Researcher: A phenylalanine on one of the target's loops stands out at this site, among tyrosines and charged side chains. The target is the gliding motility-associated protein GldM N-terminal domain-containing protein from Urechidicola croceus, and the binder is a 66-residue minibinder.

Target: MIFMILIYSCNKKIEVYKSQINSEISNITTVEDQKETLQKVYDNSQQIVDEITNLEKNILINRKAIYAMRAKKDSLAISNMYRVEKYLEKFPYPTSDNFNEEETLSIYYAIINDFRKSERIKYFETLNDAYKNGSITKYNYYNYLDGIHYLVLGSFYKYDKNNSIEKMIENMYPIVAKAIDTSN

Starting binder: MSKKELKNKILEELSIEALKNIKKKGKNDPFDFFMELYRLIFLRNLSIPISDKKIEKLYEEVLKKV

The two are predicted to dock like this:
């Protein structure tokens, strides 16, 4: 009884945030609406930092609070990524031509802040396209690839400072792409 | 403490850790610092924005504290 009530209550919470986000996305009709949604994605991606790390660094004995904050962080990341998913079903990745830096980086930060390996990998092609069209910087994309390299291969990429960032990306991309295919 | 102040303190602490880590490897330049700092941010599952244009300034500021 209690276990089934907890599962039912959790499922209702999941359905509520998805329904709210579906409605938000369906109501986007202007570029200003797009900007507001992207700013929300960005703000949510940054909120987590302030709440968790201070507790981890300054309150070593408050383990219960740390676990609750981690659960909140994970829940926020999941809902924020659902918002990204629904946004990208309707609109292209935001470009610097029409959007400011926080708006163009919003989706990038949501992706790199997701704790779920499968969700980070899911957007591999999306971020490659964003890099190619200049929506994210070479340093943004390098750091995304390096993170995937760590998650899939168990270590960070061994860079050679004699290479440009662009060359490092060129060298790392096929390694990461192959590792993703192999791990699937 | 404000959200901005907390974020700045977290960045400062991670930057100090990044500098110490690269020094242990015999490295001492802004590029190695930037790569190490981003990796620490990644391992903490954070999304602290760091401008590549400001990384040398951040590195110089942190050198004064270590």
């Amino acid at each position: 009884m209690i276990f089934m009530i907890l599962i039912y209550s959790c499922n209702k919470k999941i359905e509520v945030y998805k329904s709210q986000i579906n409605s938000e996305i369906s109501n986007i009709t202007t570029v200003e609406d797009q900007k507001e949604t992207l700013q929300k994605v960005y703000d949510n991606s940054q909120q987590i930092v302030d709440e968790i790390t201070n507790l981890e660094k300054n309150i070593l004995i408050n383990r219960k609070a740390i676990y609750a904050m981690r659960a909140k962080k994970d829940s926020l990341a999941i809902s924020n990524m659902y918002r990204v998913e629904k946004y990208l079903e309707k609109f292209p990745y935001p470009t610097s031509d029409n959007f400011n830096e926080e708006e163009t980086l919003s989706i990038y930060y949501a992706i790199i802040n997701d704790f779920r390996k499968s969700e980070r990998i899911k957007y591999f092609e999306t971020l490659n396209d964003a890099y190619k069209n200049g929506s994210i910087t070479k340093y943004n994309y390098y750091n995304y690839l390096d993170g995937i390299h760590y998650l899939v291969l168990g270590s960070f990429y061994k860079y050679d400072k004699n290479n440009s960032i662009e060359k490092m990306i060129e060298n790392m991309y096929p390694i990461v792409a192959k590792a993703i295919d192999t791990s699937n | 403490m404000s959200k901005k102040e907390l974020k700045n303190k977290i960045l400062e602490e991670l930057s100090i850790e990044a500098l110490k880590n690269i020094k242990k490897k015999g490295k001492n330049d802004p590029f190695d610092f930037f790569m190490e700092l981003y990796r620490l941010i990644f391992l903490r599952n954070l999304s602290i924005p760091i401008s590549d244009k400001k990384i040398e300034k951040l590195y110089e500021e942190v050198l004064k504290k270590v």

Modeller: That is the target's Phe156, which meets the binder's second helix. All the structures and outcomes here are computed predictions, untested by experiment.

Researcher: The starting binder is our working design, the reference for each step until something beats it. Does p.Asp32Glu/p.Arg44Tyr/p.Asp52Ser leave it binding better or worse?

Modeller: Much worse, by prediction. The binder's Asp32 hydrogen-bonds to target Tyr159 and pairs with Lys161, while its Asp52 rests against target Tyr139. Replacing Arg44 removes a positive charge near target Lys57, which sounds helpful, but the variant has no reliable placement, so its contacts are unknown.

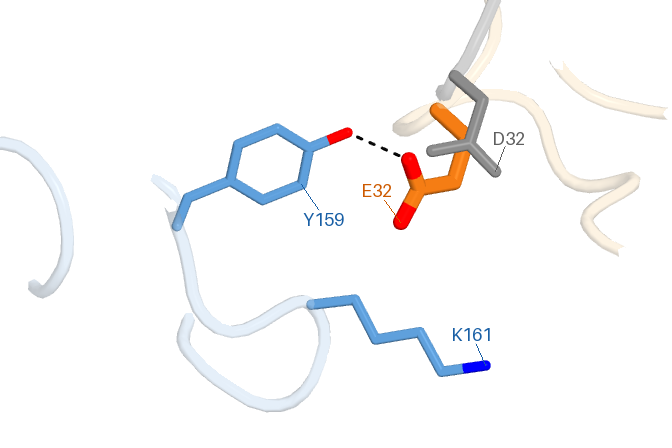
The p.Asp32Glu substitution beside target Tyr159 and Lys161, with the old side chain gray, the new one orange and target residues blue. Each close-up shows one of several predicted models, with close polar atoms joined by dashes; the text counts only contacts that most of the models share.

Researcher: Would p.Leu6Ala/p.Phe34Leu/p.Arg39Leu hurt the binder's grip?

Modeller: Yes, predicted binding drops sharply, with no dependable pose. Leucine cannot reproduce binder Arg39's salt bridge to target Asp146. The other substitutions shrink side chains lying against the target's Asp50, Asn54 and Tyr139, so the losses may add up.

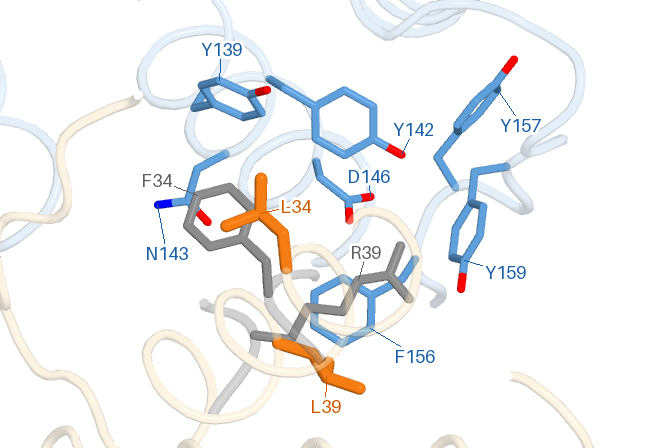
Substitutions p.Arg39Leu and p.Phe34Leu with target Tyr139, Asp146 and Phe156.

Researcher: Is p.Lys3Tyr/p.Phe34Asp/p.Tyr38Lys a poorer binder?

Modeller: Yes, it is predicted to be far poorer, and its position is uncertain. Binder Lys3 only grazes the target, but Phe34 and Tyr38 cover target Tyr139 and Asn143. Putting charges there may be costly, since burying them means shedding water.

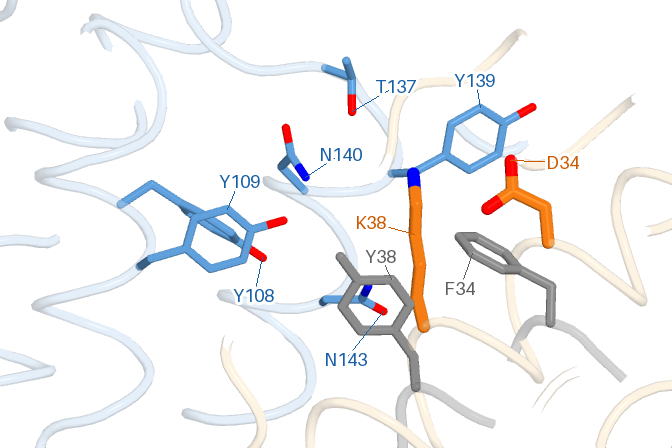
Substitutions p.Tyr38Lys and p.Phe34Asp with target Tyr139 and Asn143.

Researcher: Tell me whether p.Glu13Ala/p.Arg39Met/p.Ser47Ala binds better or worse.

Modeller: Far worse in the model, which cannot settle on a pose. All three replace polar side chains with nonpolar ones. The binder's Glu13 and Arg39 form salt bridges with target Lys57 and Asp146, and its Ser47 hydrogen-bonds to target Ser45's backbone. The replacements can do none of that.

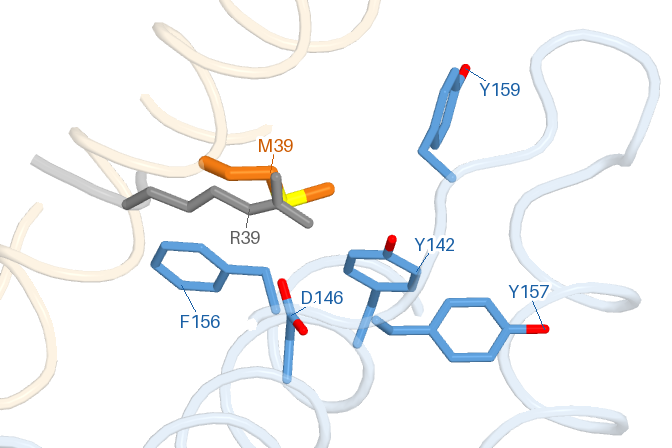
The p.Arg39Met substitution near target Asp146, Phe156 and Tyr159.

Researcher: Would p.Asp29Ile/p.Arg39Lys/p.Ser47Leu weaken binding?

Modeller: Yes, greatly, as computed, and no trustworthy complex emerges. Lysine keeps the charge at binder position 39 but has different hydrogen-bonding geometry. Meanwhile, the binder gives up Asp29, the partner of target Lys161, and Ser47's hydroxyl, so lysine cannot be judged alone.

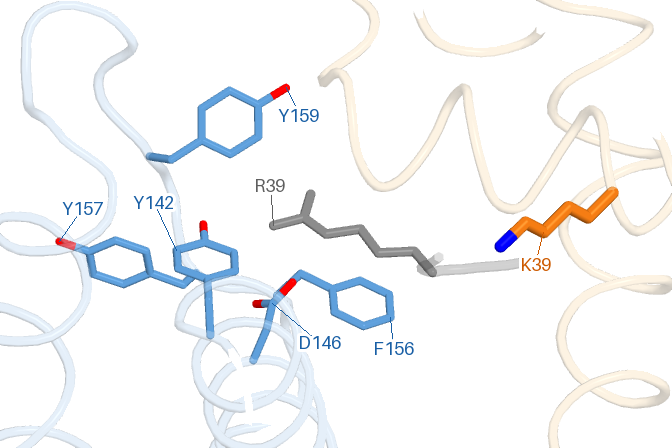
The p.Arg39Lys variant laid onto the earlier design's pose, near target Asp146 and Phe156.

Researcher: Does p.Glu13Ala/p.Phe34Tyr/p.Leu43Asn make a poorer binder?

Modeller: Yes, the prediction is much poorer, without a credible placement. Binder Leu43 nestles against target Tyr150 and Phe156, rings that probably suit a greasy side chain better than an amide. Losing the bridge to target Lys57 or adding a hydroxyl beside target Tyr139 could also contribute.

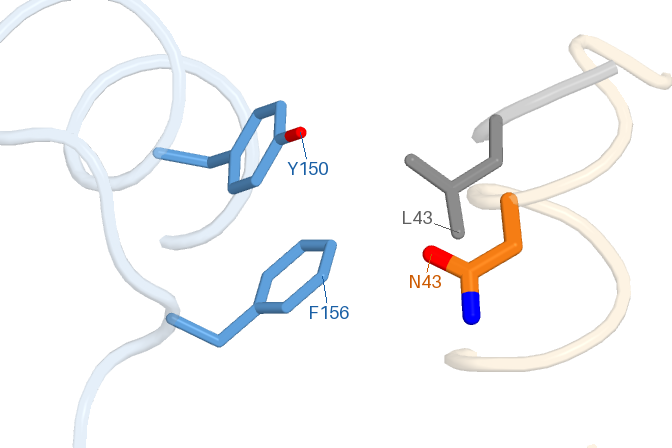
The p.Leu43Asn substitution beside target Tyr150 and Phe156.

Researcher: Is binding better or worse with p.Leu46Lys/p.Ile50Val?

Modeller: Better, by prediction. In the binder's loop, Leu46 leans on target Val49, whereas Lys46 hydrogen-bonds to target Thr53 and forms a salt bridge with Glu56. Binder position 50 just brushes target Tyr109 either way. The lysine's polar partners are the likelier explanation, though it is not isolated. Both substitutions enter the working design.

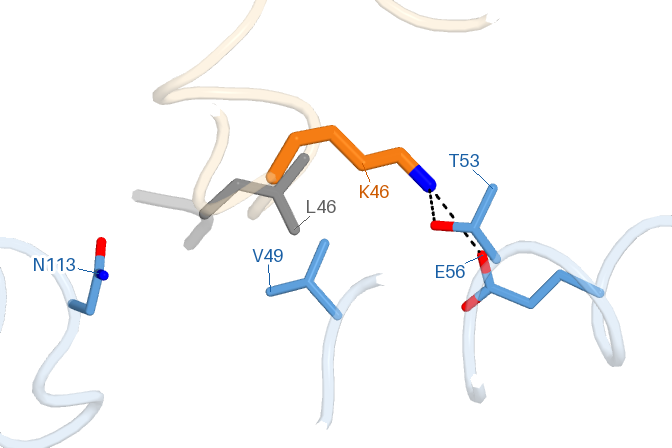
The p.Leu46Lys substitution with target Val49, Thr53 and Glu56.

Researcher: Would p.Asp29Glu/p.Asp52Glu hurt the grip?

Modeller: Yes, the expected loss is large, although both charges are kept. Binder Glu52 still touches target Tyr139 but lacks Asp52's hydrogen bond to Thr137. Target Lys161 loses its salt bridges to binder positions 29 and 32. An extra methylene may put each carboxylate out of register.

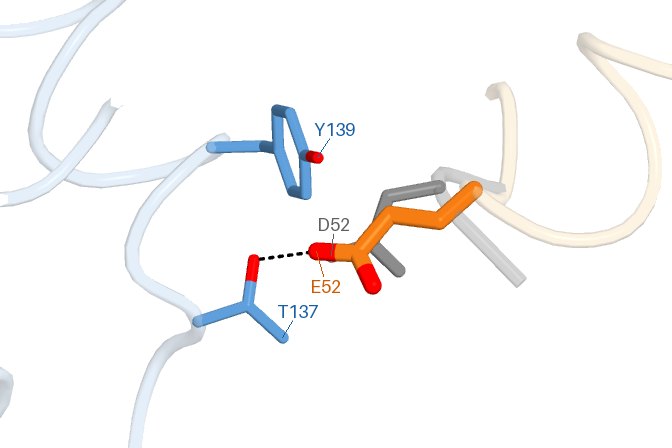
The p.Asp52Glu substitution beside target Thr137 and Tyr139.

Researcher: Is p.Leu6Gly/p.Phe31Tyr poorer than the working design?

Modeller: Yes, far poorer in the calculation, with no reliable pose. Binder Phe31 sits among the target's Tyr139, Tyr159, Lys161, Ile165 and Met168, where a hydroxyl might be crowded or lack a partner. Glycine removes the side chain touching target Asp50 and may loosen the binder's first helix.

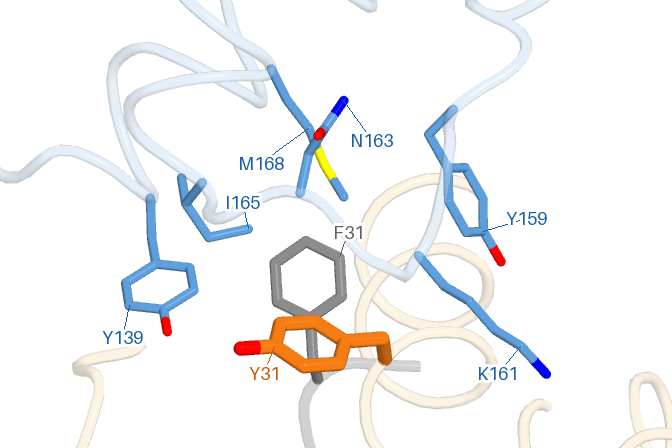
The p.Phe31Tyr substitution among target Tyr139, Tyr159, Ile165 and Met168.

Researcher: Tell me whether p.Arg39Gln/p.Phe42Tyr binds better or worse.

Modeller: Much worse, as modelled, and the placement is uncertain. Binder Phe42 fits against target Arg120, Gly147, Tyr150, Leu151 and Phe156, possibly leaving no room for a hydroxyl. Glutamine also removes the charge facing target Asp146. This step cannot separate the two.

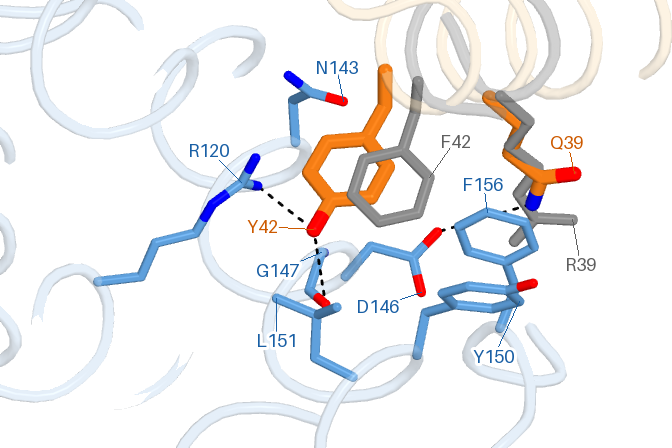
Substitutions p.Phe42Tyr and p.Arg39Gln with target Asp146, Gly147, Tyr150 and Leu151.

Researcher: Would p.Met35Arg/p.Tyr38Asn/p.Arg39Gln weaken binding?

Modeller: No, it is predicted to improve it, and all three are carried forward. Binder Arg35 lies against target Tyr142 and Tyr159 as methionine does, and arginine generally suits aromatic faces. Binder Asn38 keeps the contact with target Asn143. Gln39 trades the salt bridge with target Asp146 for a hydrogen bond and stays against Phe156. No substitution earns sole credit, but that bridge appears dispensable here, which casts suspicion on the previous step's p.Phe42Tyr.

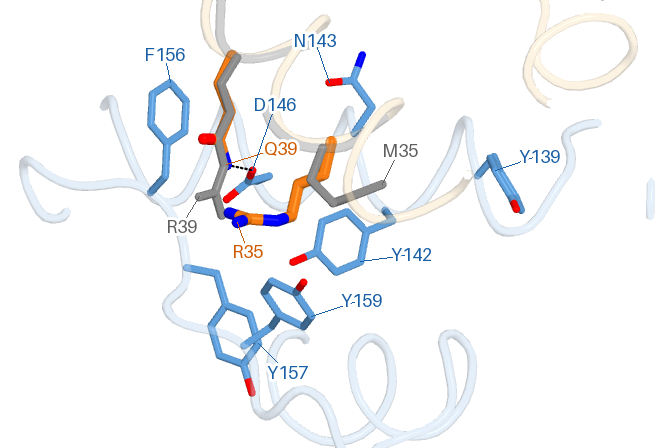
Substitutions p.Arg39Gln and p.Met35Arg with target Tyr142, Asp146, Phe156 and Tyr159.

Researcher: Is p.Leu6Gln/p.Ser47Tyr/p.Ile55Glu a poorer binder?

Modeller: Yes, predicted binding is far poorer, and the binder sits differently. Its Ser47 now lies by target Asn113, whereas Tyr47 hydrogen-bonds to target Tyr150 in the altered pose. Binder Gln6 makes no lasting contact, and Glu55 loses isoleucine's contact with target Tyr139. One new hydrogen bond apparently cannot offset the rearrangement.

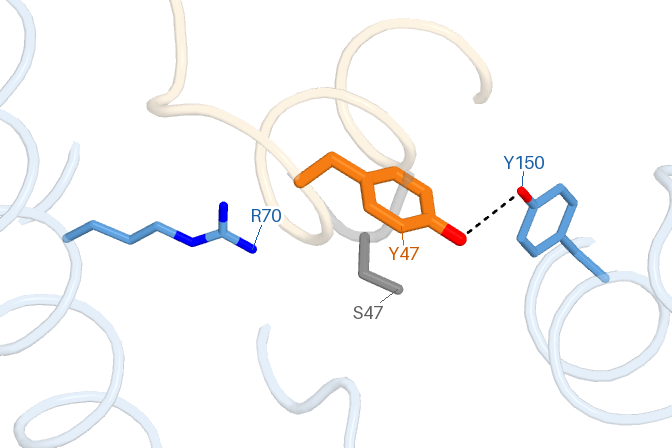
The p.Ser47Tyr substitution near target Arg70 and Tyr150, with the old binder laid onto the new pose.

Researcher: Does p.Leu6Glu/p.Ser47Gly/p.Asp52Gln bind better or worse?

Modeller: Far worse, by prediction, again in a changed pose. Binder Gln52 meets target Glu56, leaving Asp52's partners, Thr137 and Tyr139. Binder Gly47 only skims target Arg70, and Glu6 has no stable partner. Asp52 does sit near the like charge of target Glu101, but its hydrogen bond may be worth that cost.

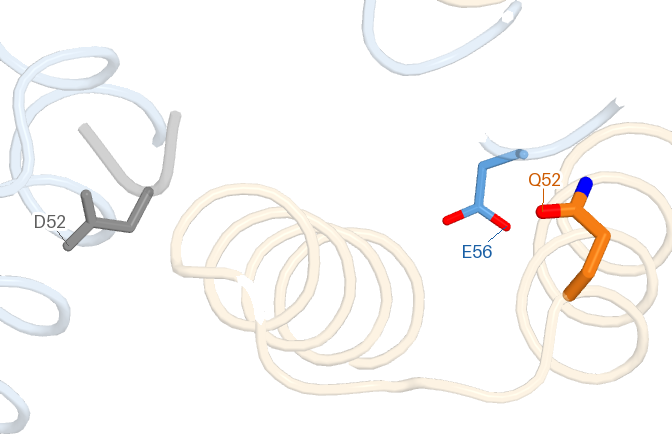
The p.Asp52Gln substitution near target Glu56, with the old binder laid onto the new pose.

Researcher: Would p.Phe31His/p.Leu43Ile hurt the grip?

Modeller: Yes, severely in the model, which finds no convincing pose. Histidine is smaller and more polar than binder Phe31, now surrounded by target Tyr139, Tyr142, Ile165 and Met168. Isoleucine branches closer to the backbone than Leu43 and may fit target Tyr150 and Phe156 less well. Either could be responsible.

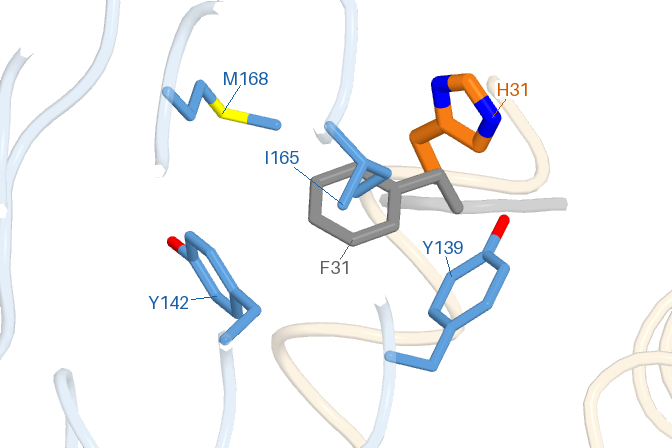
The p.Phe31His substitution among target Tyr139, Tyr142, Ile165 and Met168.

Researcher: Is p.Phe34His/p.Arg35Leu/p.Lys53Glu a poorer binder?

Modeller: Yes, much poorer, as computed. Binder His34 still meets target Tyr139, and Leu35 adds that ring to arginine's partners, Tyr142 and Tyr159. Binder Glu53 loses lysine's faint contact with target Glu101 and could be repelled by it. The contacts largely persist and do not explain so large a drop.

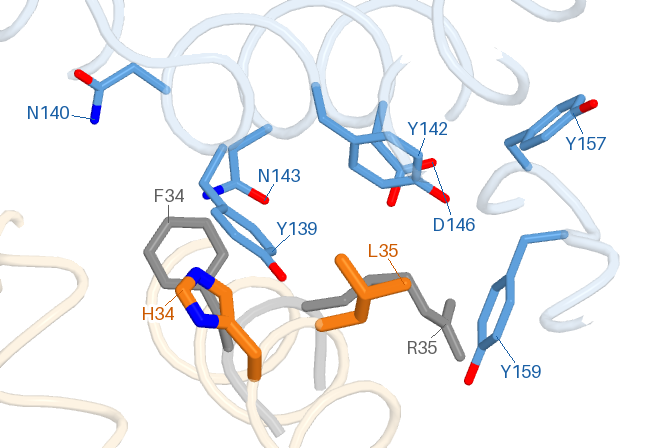
Substitutions p.Arg35Leu and p.Phe34His with target Tyr139, Tyr142 and Tyr159.

Researcher: Tell me whether p.Lys7Arg/p.Ser47Thr/p.Pro49Ala binds better or worse.

Modeller: Better, by prediction, so these join the working design. Binder Lys7 merely rests on target Asp50, while Arg7 adds a salt bridge to it and hydrogen bonds to Gln46. Binder Thr47 stays by target Asn113 and hydrogen-bonds to Lys73, which loses its bond to binder Asn45. Ala49 keeps touching target Tyr109 and makes a backbone hydrogen bond to Gln46, plausibly using the NH that proline lacks. The gain may be shared among them.

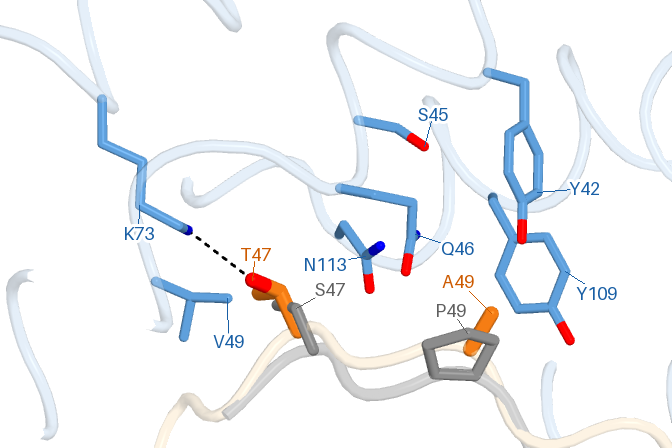
Substitutions p.Ser47Thr and p.Pro49Ala with target Gln46, Lys73, Tyr109 and Asn113.

Researcher: Would p.Leu6Thr/p.Phe34Ser/p.Phe42Leu weaken binding?

Modeller: Yes, the predicted weakening is large. Binder Leu42 still reaches target Tyr150 and Phe156, but not Gly147 or Leu151. Ser34 loses target Tyr139, Thr6 loses target Asn54, and binder Arg7's bridge to target Asp50 disappears. The smaller side chains seem to leave the interface underfilled.

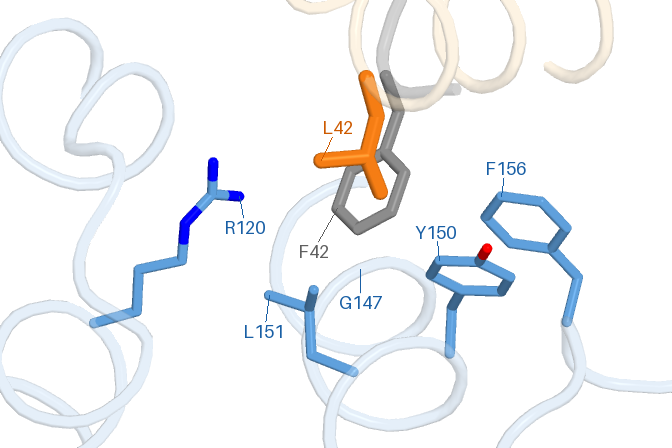
The p.Phe42Leu substitution among target Gly147, Tyr150, Leu151 and Phe156.

Researcher: Is p.Ile10Val/p.Ile48Leu/p.Ala49Gly poorer than the working design?

Modeller: Yes, it is predicted to be far poorer. Binder Val10 still touches target Thr53, and position 48 remains peripheral. Gly49 keeps the backbone bond to target Gln46 but loses Tyr109, and binder Arg7 again loses its salt bridge. Glycine's flexibility might unsettle the loop, though that is inference.

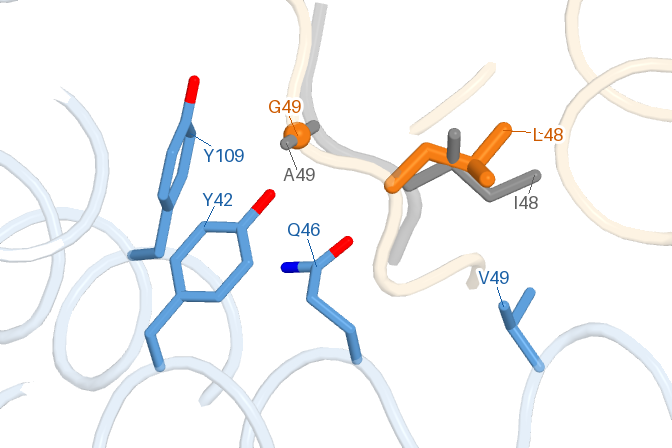
Substitutions p.Ala49Gly and p.Ile48Leu with target Gln46, Val49 and Tyr109.

Researcher: Which design comes out best, and what does this target want?

Modeller: The best combines p.Lys7Arg/p.Met35Arg/p.Tyr38Asn/p.Arg39Gln/p.Leu46Lys/p.Ser47Thr/p.Pro49Ala/p.Ile50Val. Its interface is confidently modelled, and its predicted binding is far better than the starting binder's.

Final binder: MSKKELRNKILEELSIEALKNIKKKGKNDPFDFFRELNQLIFLRNKTIAVSDKKIEKLYEEVLKKV

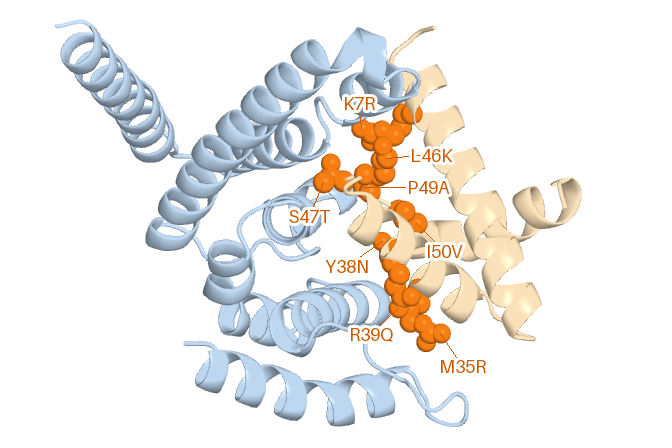
The whole final complex, with the target pale blue, the binder pale orange and side chains that differ from the start as orange spheres.

Modeller: The predictions favor a hydrophobic core on the binder's second helix: Phe31 against target Tyr139, Tyr142 and Ile165, Phe34 against Tyr139, and Phe42 and Leu43 against Tyr150 and Phe156. Alongside these, they favor binder Arg35 over the target's tyrosines, Asn38 by its Asn143, and Gln39 hydrogen-bonding to its Asp146.

Around that core, they favor polar groups with the right reach: binder Arg7 for target Gln46 and Asp50, Lys46 for Thr53 and Glu56, Thr47 for Lys73, and the short Asp52 for Thr137. Binder Ala49 offers target Gln46 a backbone bond while touching Tyr109.

Since the substitutions come in groups, the cautions are provisional. The predictions argue against shrinking the core side chains or making them more polar, lengthening the binder's interface aspartates, and putting glycine or bulky residues at its loop positions 47 and 49.